# Fitting a nanobody to a Novosphingobium GST-domain protein

The surface this nanobody covers is a helix lying beside a short stretch of strands, with a loop at one edge. The helix carries two aspartates and a histidine, while the strands offer mostly nonpolar side chains. The patch belongs to our target, a GST N-terminal domain-containing protein from Novosphingobium.

Target sequence: MSQAEFRPIAYLKDRCPWCLKFRLFLLESGLRGHFDFREFVPGDDREAAIRAELAPHFPKPSFPTVQIAPGVYMRESDDLIAHYAAAHGVDVGDLPTLDQYIRGPLVTIAELRAEIAELRG

Starting nanobody: EVQLVESGGGVVQPGGSLRLSCAASGFTSSDHFDYWYRQAAGIERELIASISSGGTTQHVDSVKGRFTISRDNSENTMYLQMNSLRAEDTGLYYCARIVYIGSGRYSAHLYWGQGTLVTVSS

A model of the two together, with the target as the first chain:
Amino acid sequence: MSQAEFRPIAYLKDRCPWCLKFRLFLLESGLRGHFDFREFVPGDDREAAIRAELAPHFPKPSFPTVQIAPGVYMRESDDLIAHYAAAHGVDVGDLPTLDQYIRGPLVTIAELRAEIAELRG
Amino acid sequence: EVQLVESGGGVVQPGGSLRLSCAASGFTSSDHFDYWYRQAAGIERELIASISSGGTTQHVDSVKGRFTISRDNSENTMYLQMNSLRAEDTGLYYCARIVYIGSGRYSAHLYWGQGTLVTVSS
Repeated sequence: MSQAEFRPIAYLKDRCPWCLKFRLFLLESGLRGHFDFREFVPGDDREAAIRAELAPHFPKPSFPTVQIAPGVYMRESDDLIAHYAAAHGVDVGDLPTLDQYIRGPLVTIAELRAEIAELRG
Repeated sequence: EVQLVESGGGVVQPGGSLRLSCAASGFTSSDHFDYWYRQAAGIERELIASISSGGTTQHVDSVKGRFTISRDNSENTMYLQMNSLRAEDTGLYYCARIVYIGSGRYSAHLYWGQGTLVTVSS
């Protein structure tokens, strides 16, 4: 019955805090096994191929990105989490590891990045 | 209280056209993603088109060029224009909406309409 079922494809960039947010969601919610992954480390051989695949769909590819159905893509970690949580009946309030990452290290990283940008501009 | 109601389904010959409507009522948030799904007998419901909160549209490859999702926010209605219909397009068509709700982070809810039947047959 699932032979032709589409598996969503997650496009992830290493060293990206928002990609880690999505990975943590998938791991803690138990949804990781439903996805295929195309991942790259900035500068490696896979980056050019992934960006070339996404370029027809987005002027400026961003990560995480998920092909949620054939030819249909969704971006933004918050929107992706909301979409898959709603679709699979996952209560994000029951995901304490994801919550701790979002409220702690991710906030700190975002604040430090904003401070660096201000100092350099 | 919140409601999505589809209309416009019917029987049509191959090559024909239909326009489906989805009337939304009772929703208070303007931050939502809207979708059309379809379900053929014995098959799981499949996404066919989406429109983001900012109005960006996408269509799955199997309907690209034939179907067009659109939305009229002033009438709280979204549409699916279906052209060049084929027998394999037969099924129950649902609109769906994800709305961010409450004060919790990533608090969102997926709402479904009841469906409207499209039959493509000679």

Every complex here is a computed model, and every binding outcome is predicted from those models rather than measured. Numbering runs sequentially along each chain and follows no antibody scheme.

At the start, the binder's F33 and Y35 in CDR1 and I98, Y100 and Y106 in CDR3 meet the target helix around D78, D79 and H83. Its Q58 in CDR2 and framework residues L47 and V60 cover the strands. Each round tests a variant of the best design so far, called the reference.

## Round 1: Y35R and Y100F

Together, Y35R and Y100F are expected to hurt badly. In the reference, binder Y35 rests against target H83 and hydrogen-bonds to it, while Y100 hydrogen-bonds to target D79. Arginine removes the first ring, and phenylalanine removes the second one's hydroxyl. The variant cannot be placed reliably on the target, and neither mutation can be blamed alone.

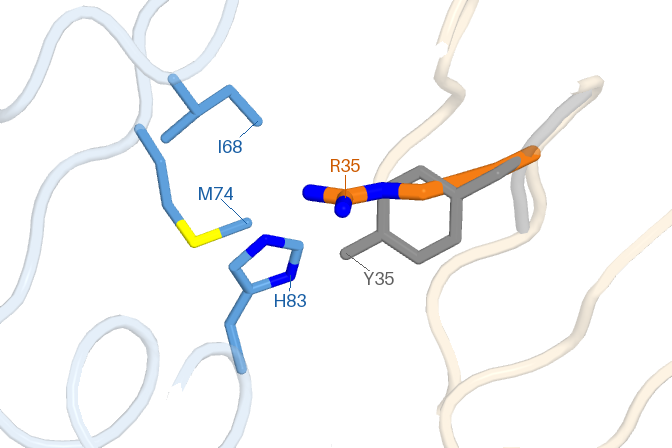
Y35R laid onto the reference pose, with the old side chain gray, the new one orange and target I68, M74 and H83 blue. Here and below, any dashes link polar atoms that lie close in one sampled model; the text follows the consensus of the predictions, so the two can differ.

## Round 2: Y100R

With Y100R, predicted affinity increases sharply. This CDR3 position trades a hydrogen bond to target D79 and packing against A82 for a salt bridge with D79. A positive side chain probably suits this acidic part of the helix better than a neutral hydroxyl does. The variant becomes the reference.

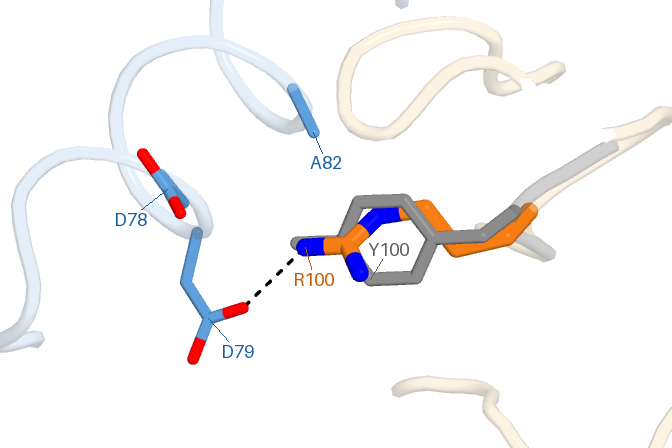
Y100R beside target D78, D79 and A82.

## Round 3: Q58M and R105Y

Predicted affinity decreases steeply with Q58M and R105Y. Binder Q58 lies against target V72 and Y73 and hydrogen-bonds to the Y73 backbone, while R105 in CDR3 forms a salt bridge with target D78. Methionine lacks the amide and tyrosine lacks the charge. Either loss could matter, but there is no trustworthy model of the new contacts.

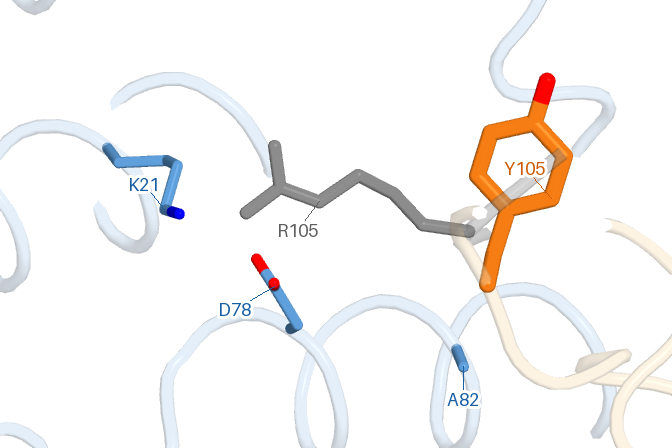
R105Y laid onto the reference pose near target K21, D78 and A82.

## Round 4: Y106R

Y106R is expected to hurt. The binder's tyrosine hydrogen-bonds to target D78 and nestles among D78, I81, V92 and I102. Arginine gives this up for a salt bridge with target D99. The new charge pair apparently cannot replace a ring covering a largely nonpolar patch.

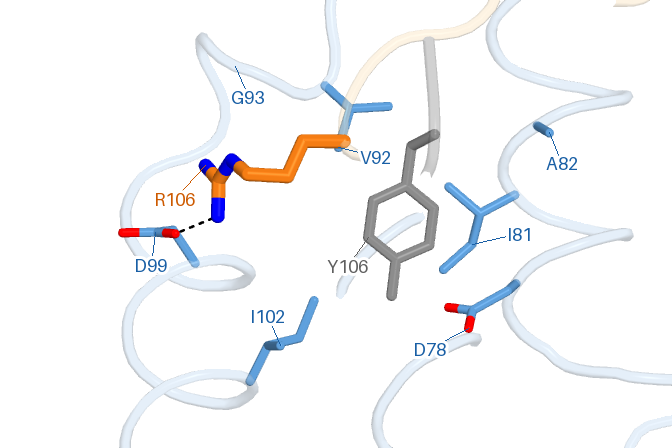
Y106R among target D78, I81, V92, D99 and I102.

## Round 5: F33L and S107R

Combining F33L with S107R is expected to help, and both mutations join Y100R in the reference. Leucine touches target M74 and D79, just as phenylalanine does. In CDR3, arginine reaches target D91, where serine has no lasting contact.

The binder also shifts. Its E46 and L47 pick up target Q3 and its S53 gains a backbone hydrogen bond to D79, while its E44 escapes the like charge of target E5. Binder R105 and Y106 lose their polar bonds to D78. The gain could come from either mutation or from the rearrangement that accompanies them.

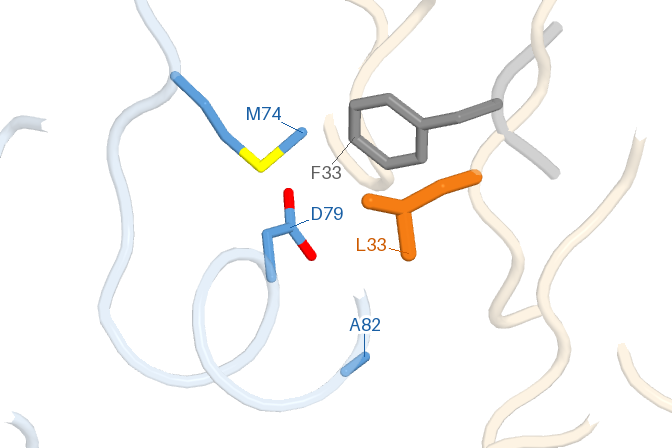
F33L beside target M74, D79 and A82.

## Round 6: L33E and S50F

L33E with S50F leaves predicted affinity about the same, so the reference stays. Glutamate gives up leucine's packing and brings a negative charge near target D79. In CDR2, S50 only grazes target V72, whereas phenylalanine leans on M74. A penalty and a gain may be cancelling, though the pose moves too: binder S53 loses its bonds to D79, and R105 forms a salt bridge there.

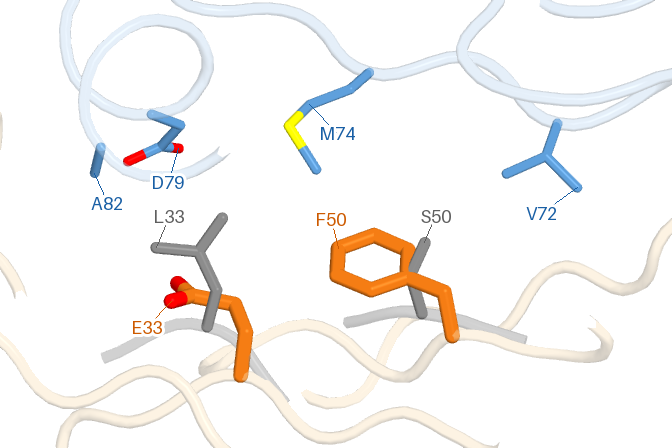
L33E and S50F with target V72, M74, D79 and A82.

## Round 7: Y35L and S53H

Predicted affinity decreases when Y35L is paired with S53H. Binder Y35 contacts target M74 and H83 and hydrogen-bonds to the latter, but leucine merely brushes M74. Histidine at 53 keeps a hydrogen bond to target D79, though not the backbone one. As the pose shifts, binder Y37 takes up H83. Losing Y35 is a plausible cause, but the pair does not isolate it.

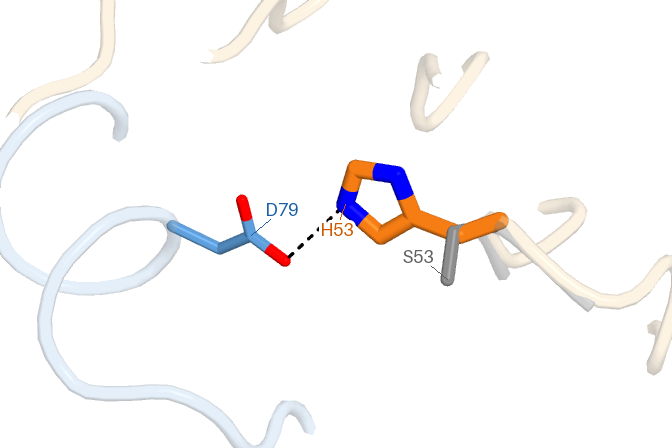
S53H near target D79, with the reference binder laid onto the new pose.

## Round 8: G54A

G54A is expected to make little difference and is not carried forward. Neither glycine nor alanine at this CDR2 position holds a stable contact with the target, so the added methyl probably has nothing to engage. Elsewhere, binder R105 lets go of target G93 at no evident cost.

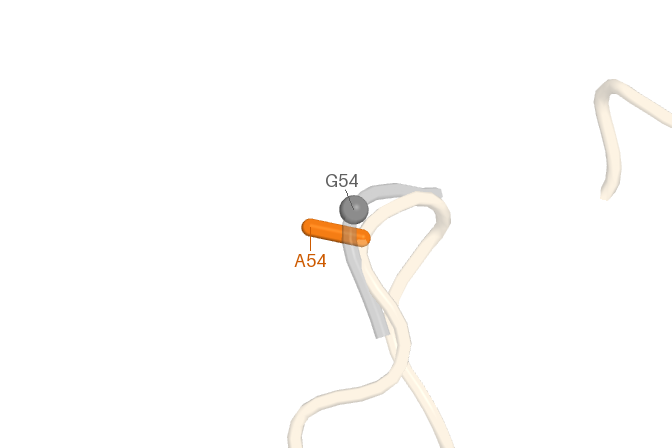
G54A, with no target residue close enough to draw.

## Round 9: Y35N

On its own, Y35N brings a large decrease in predicted affinity. Asparagine can form hydrogen bonds, but it is probably too short to span target M74 and H83 as the binder's tyrosine does. No dependable pose emerges to confirm that reading, yet this single mutation shows how sensitive position 35 is.

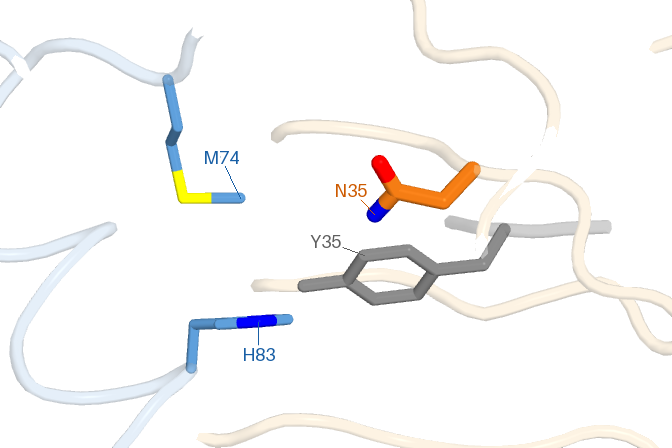
Y35N with target M74 and H83.

## Round 10: R100V and Y106R

R100V plus Y106R is expected to hurt severely. Binder R100 lies along target D78 and A82 and pairs with D79, while valine scarcely reaches A82. Binder Y106 hydrogen-bonds to the helix backbone and covers target I81, A82 and V92. Arginine instead makes a backbone bond with V92, touches G93 and pairs with D99, close to the target's positive R103. Two helix anchors go at once, which a new salt bridge from binder R105 to D79 apparently cannot offset.

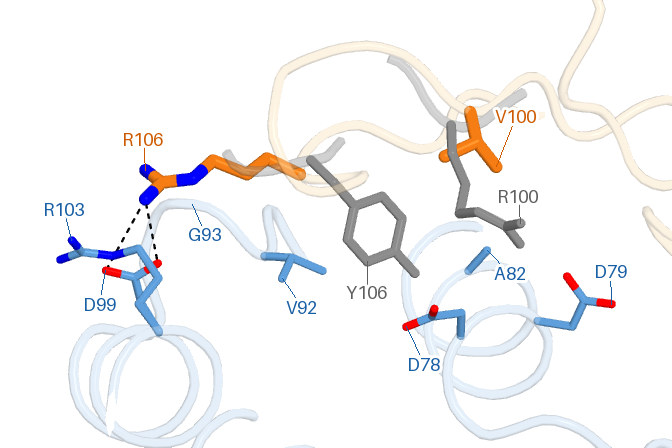
R100V and Y106R with target D78, D79, A82, V92, G93, D99 and R103.

## Round 11: L33Y and G104R

With L33Y and G104R, predicted affinity decreases. Tyrosine keeps the contacts with target M74 and D79 and adds a hydrogen bond to D79. In CDR3, arginine replaces a glycine with no regular partner and forms a salt bridge with target D99, again near R103. That repulsion may outweigh the additions, as may the loss of hydrogen bonds from binder S53 to D79 and from binder L47 to Q3.

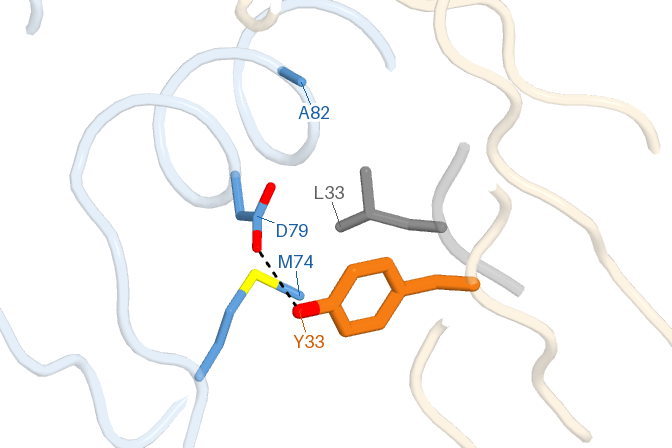
L33Y beside target M74, D79 and A82.

## Round 12: R105Y

R105Y alone is expected to hurt. The binder's arginine touches target G93 and hydrogen-bonds to its backbone. Tyrosine still touches G93 but bonds to and rests against target D99. These contacts do not readily explain the drop, especially since the G93 bond disappears harmlessly in round 8.

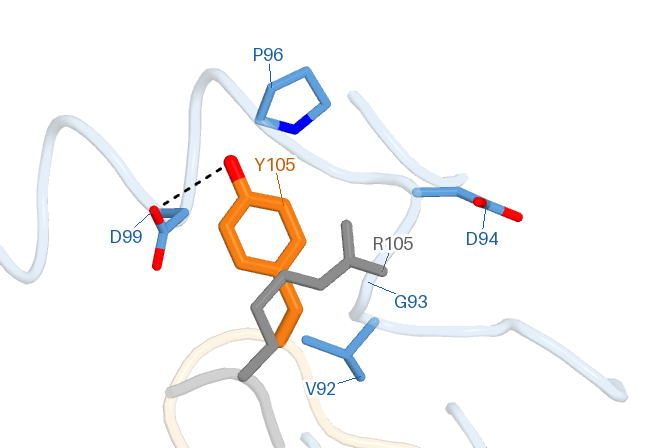
R105Y near target V92, G93, D94, P96 and D99.

## Round 13: Y106N

Predicted affinity decreases greatly with Y106N. The binder's tyrosine bonds to the backbone of target D78 and A82 while its ring covers I81, A82 and V92. Asparagine only skims V92 and G93, and across the interface binder Q58 loses its hold on target Y73. Taken with round 4, this suggests the site needs the ring's shape and reach, beyond simply a polar group.

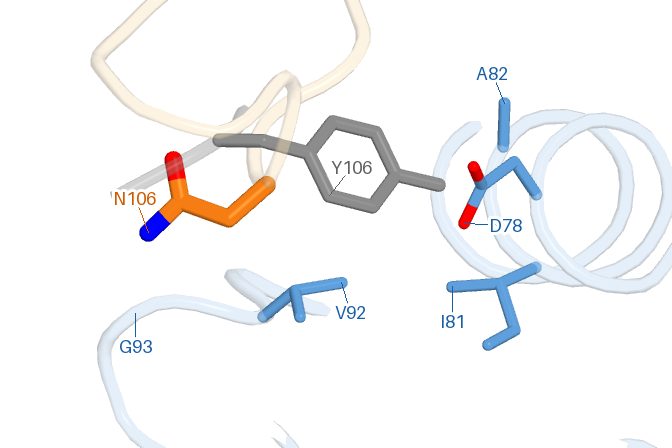
Y106N among target D78, I81, A82, V92 and G93.

## Round 14: Y35R and A108D

Y35R with A108D is expected to hurt a great deal. Arginine removes the binder's ring from target M74 and H83. In CDR3, aspartate puts a negative charge where a small alanine sits against target A82, a helical turn from two aspartates. Both look unfavorable, but the variant's pose is uncertain and their effects cannot be separated.

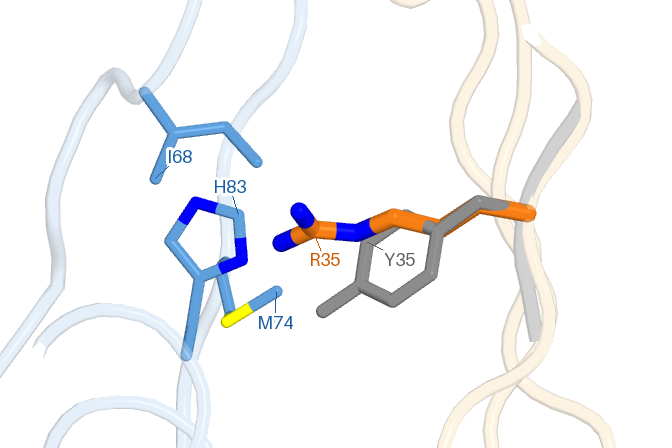
Y35R laid onto the reference pose near target I68, M74 and H83.

## Round 15: I98M

I98M decreases predicted affinity sharply. The binder's isoleucine fits against target A82, H83 and A86, whereas methionine contacts D79 and H83 in a shifted pose. Binder Y35 loses H83 altogether, and L33 loses target M74. Both side chains are nonpolar, so isoleucine's compact, branched shape is probably what keeps its neighbors seated.

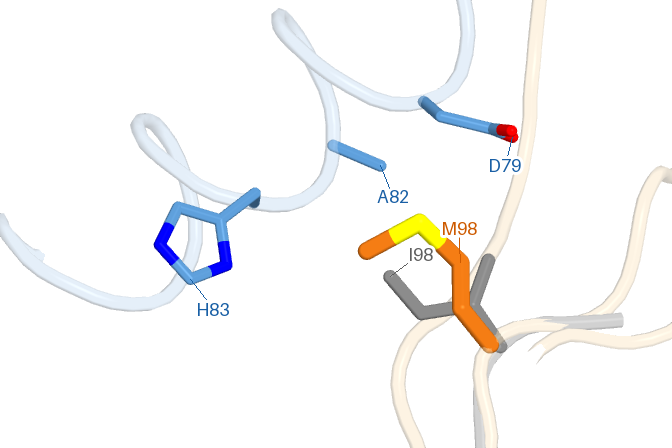
I98M near target D79, A82 and H83, with the reference binder laid onto the new pose.

## Round 16: S53M

S53M is expected to hurt. This CDR2 position keeps its backbone hydrogen bond to target D79, but the serine hydroxyl's bond gives way to simple packing. Binder R100 also loses its salt bridge with D79, suggesting that the longer side chain crowds an aspartate that the two residues share.

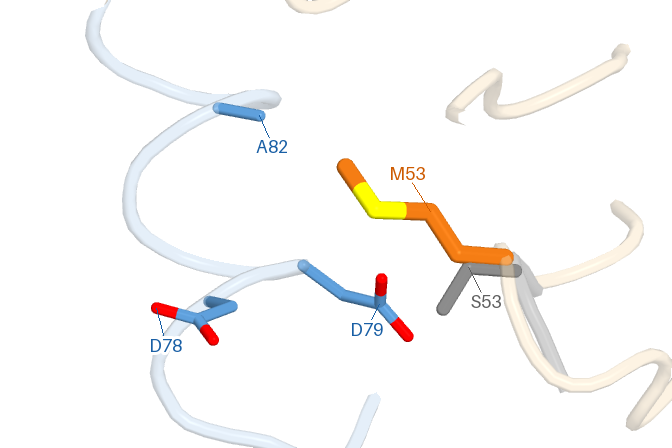
S53M beside target D78, D79 and A82.

## What this target wants from a binder

The best design overall is the round 5 variant, carrying F33L, Y100R and S107R. Its predicted affinity is far above that of the start, and its interface is modeled with confidence.

Final sequence: EVQLVESGGGVVQPGGSLRLSCAASGFTSSDHLDYWYRQAAGIERELIASISSGGTTQHVDSVKGRFTISRDNSENTMYLQMNSLRAEDTGLYYCARIVRIGSGRYRAHLYWGQGTLVTVSS

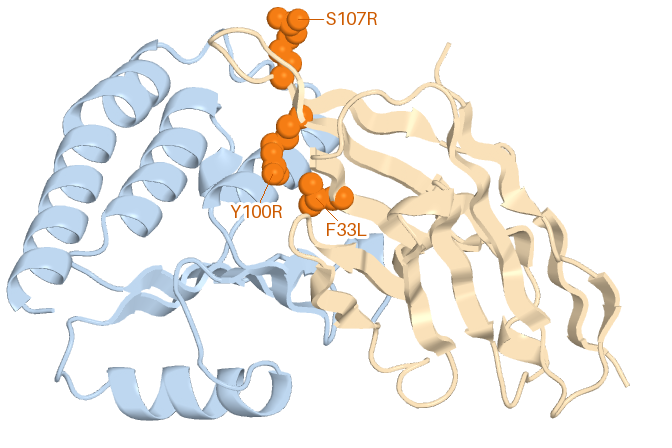
The whole final complex, with the target pale blue, the binder pale orange and the side chains that differ from the start as orange spheres.

The predictions favor a close fit around the target helix, carried by four binder positions. They prefer tyrosine at 35 against target M74 and H83, branched isoleucine at 98 against A82, H83 and A86, arginine at 100 paired with D79, and tyrosine at 106 over I81, A82 and V92.

Around that core, they favor a small hydrogen-bonding serine at binder position 53 and arginine over tyrosine at 105. L33 and R107 are supported only as a pair, and position 54 tolerates alanine. Binder L47, Q58 and V60 cover the strands, though none is tested alone.

The models argue against replacing either core tyrosine, swapping isoleucine 98 for a flexible methionine, or crowding target D79 from position 53. They also reward positive charge selectively: the arginine at 100 that reaches D79 raises predicted affinity, while every variant that sends a new arginine to target D99 lowers it.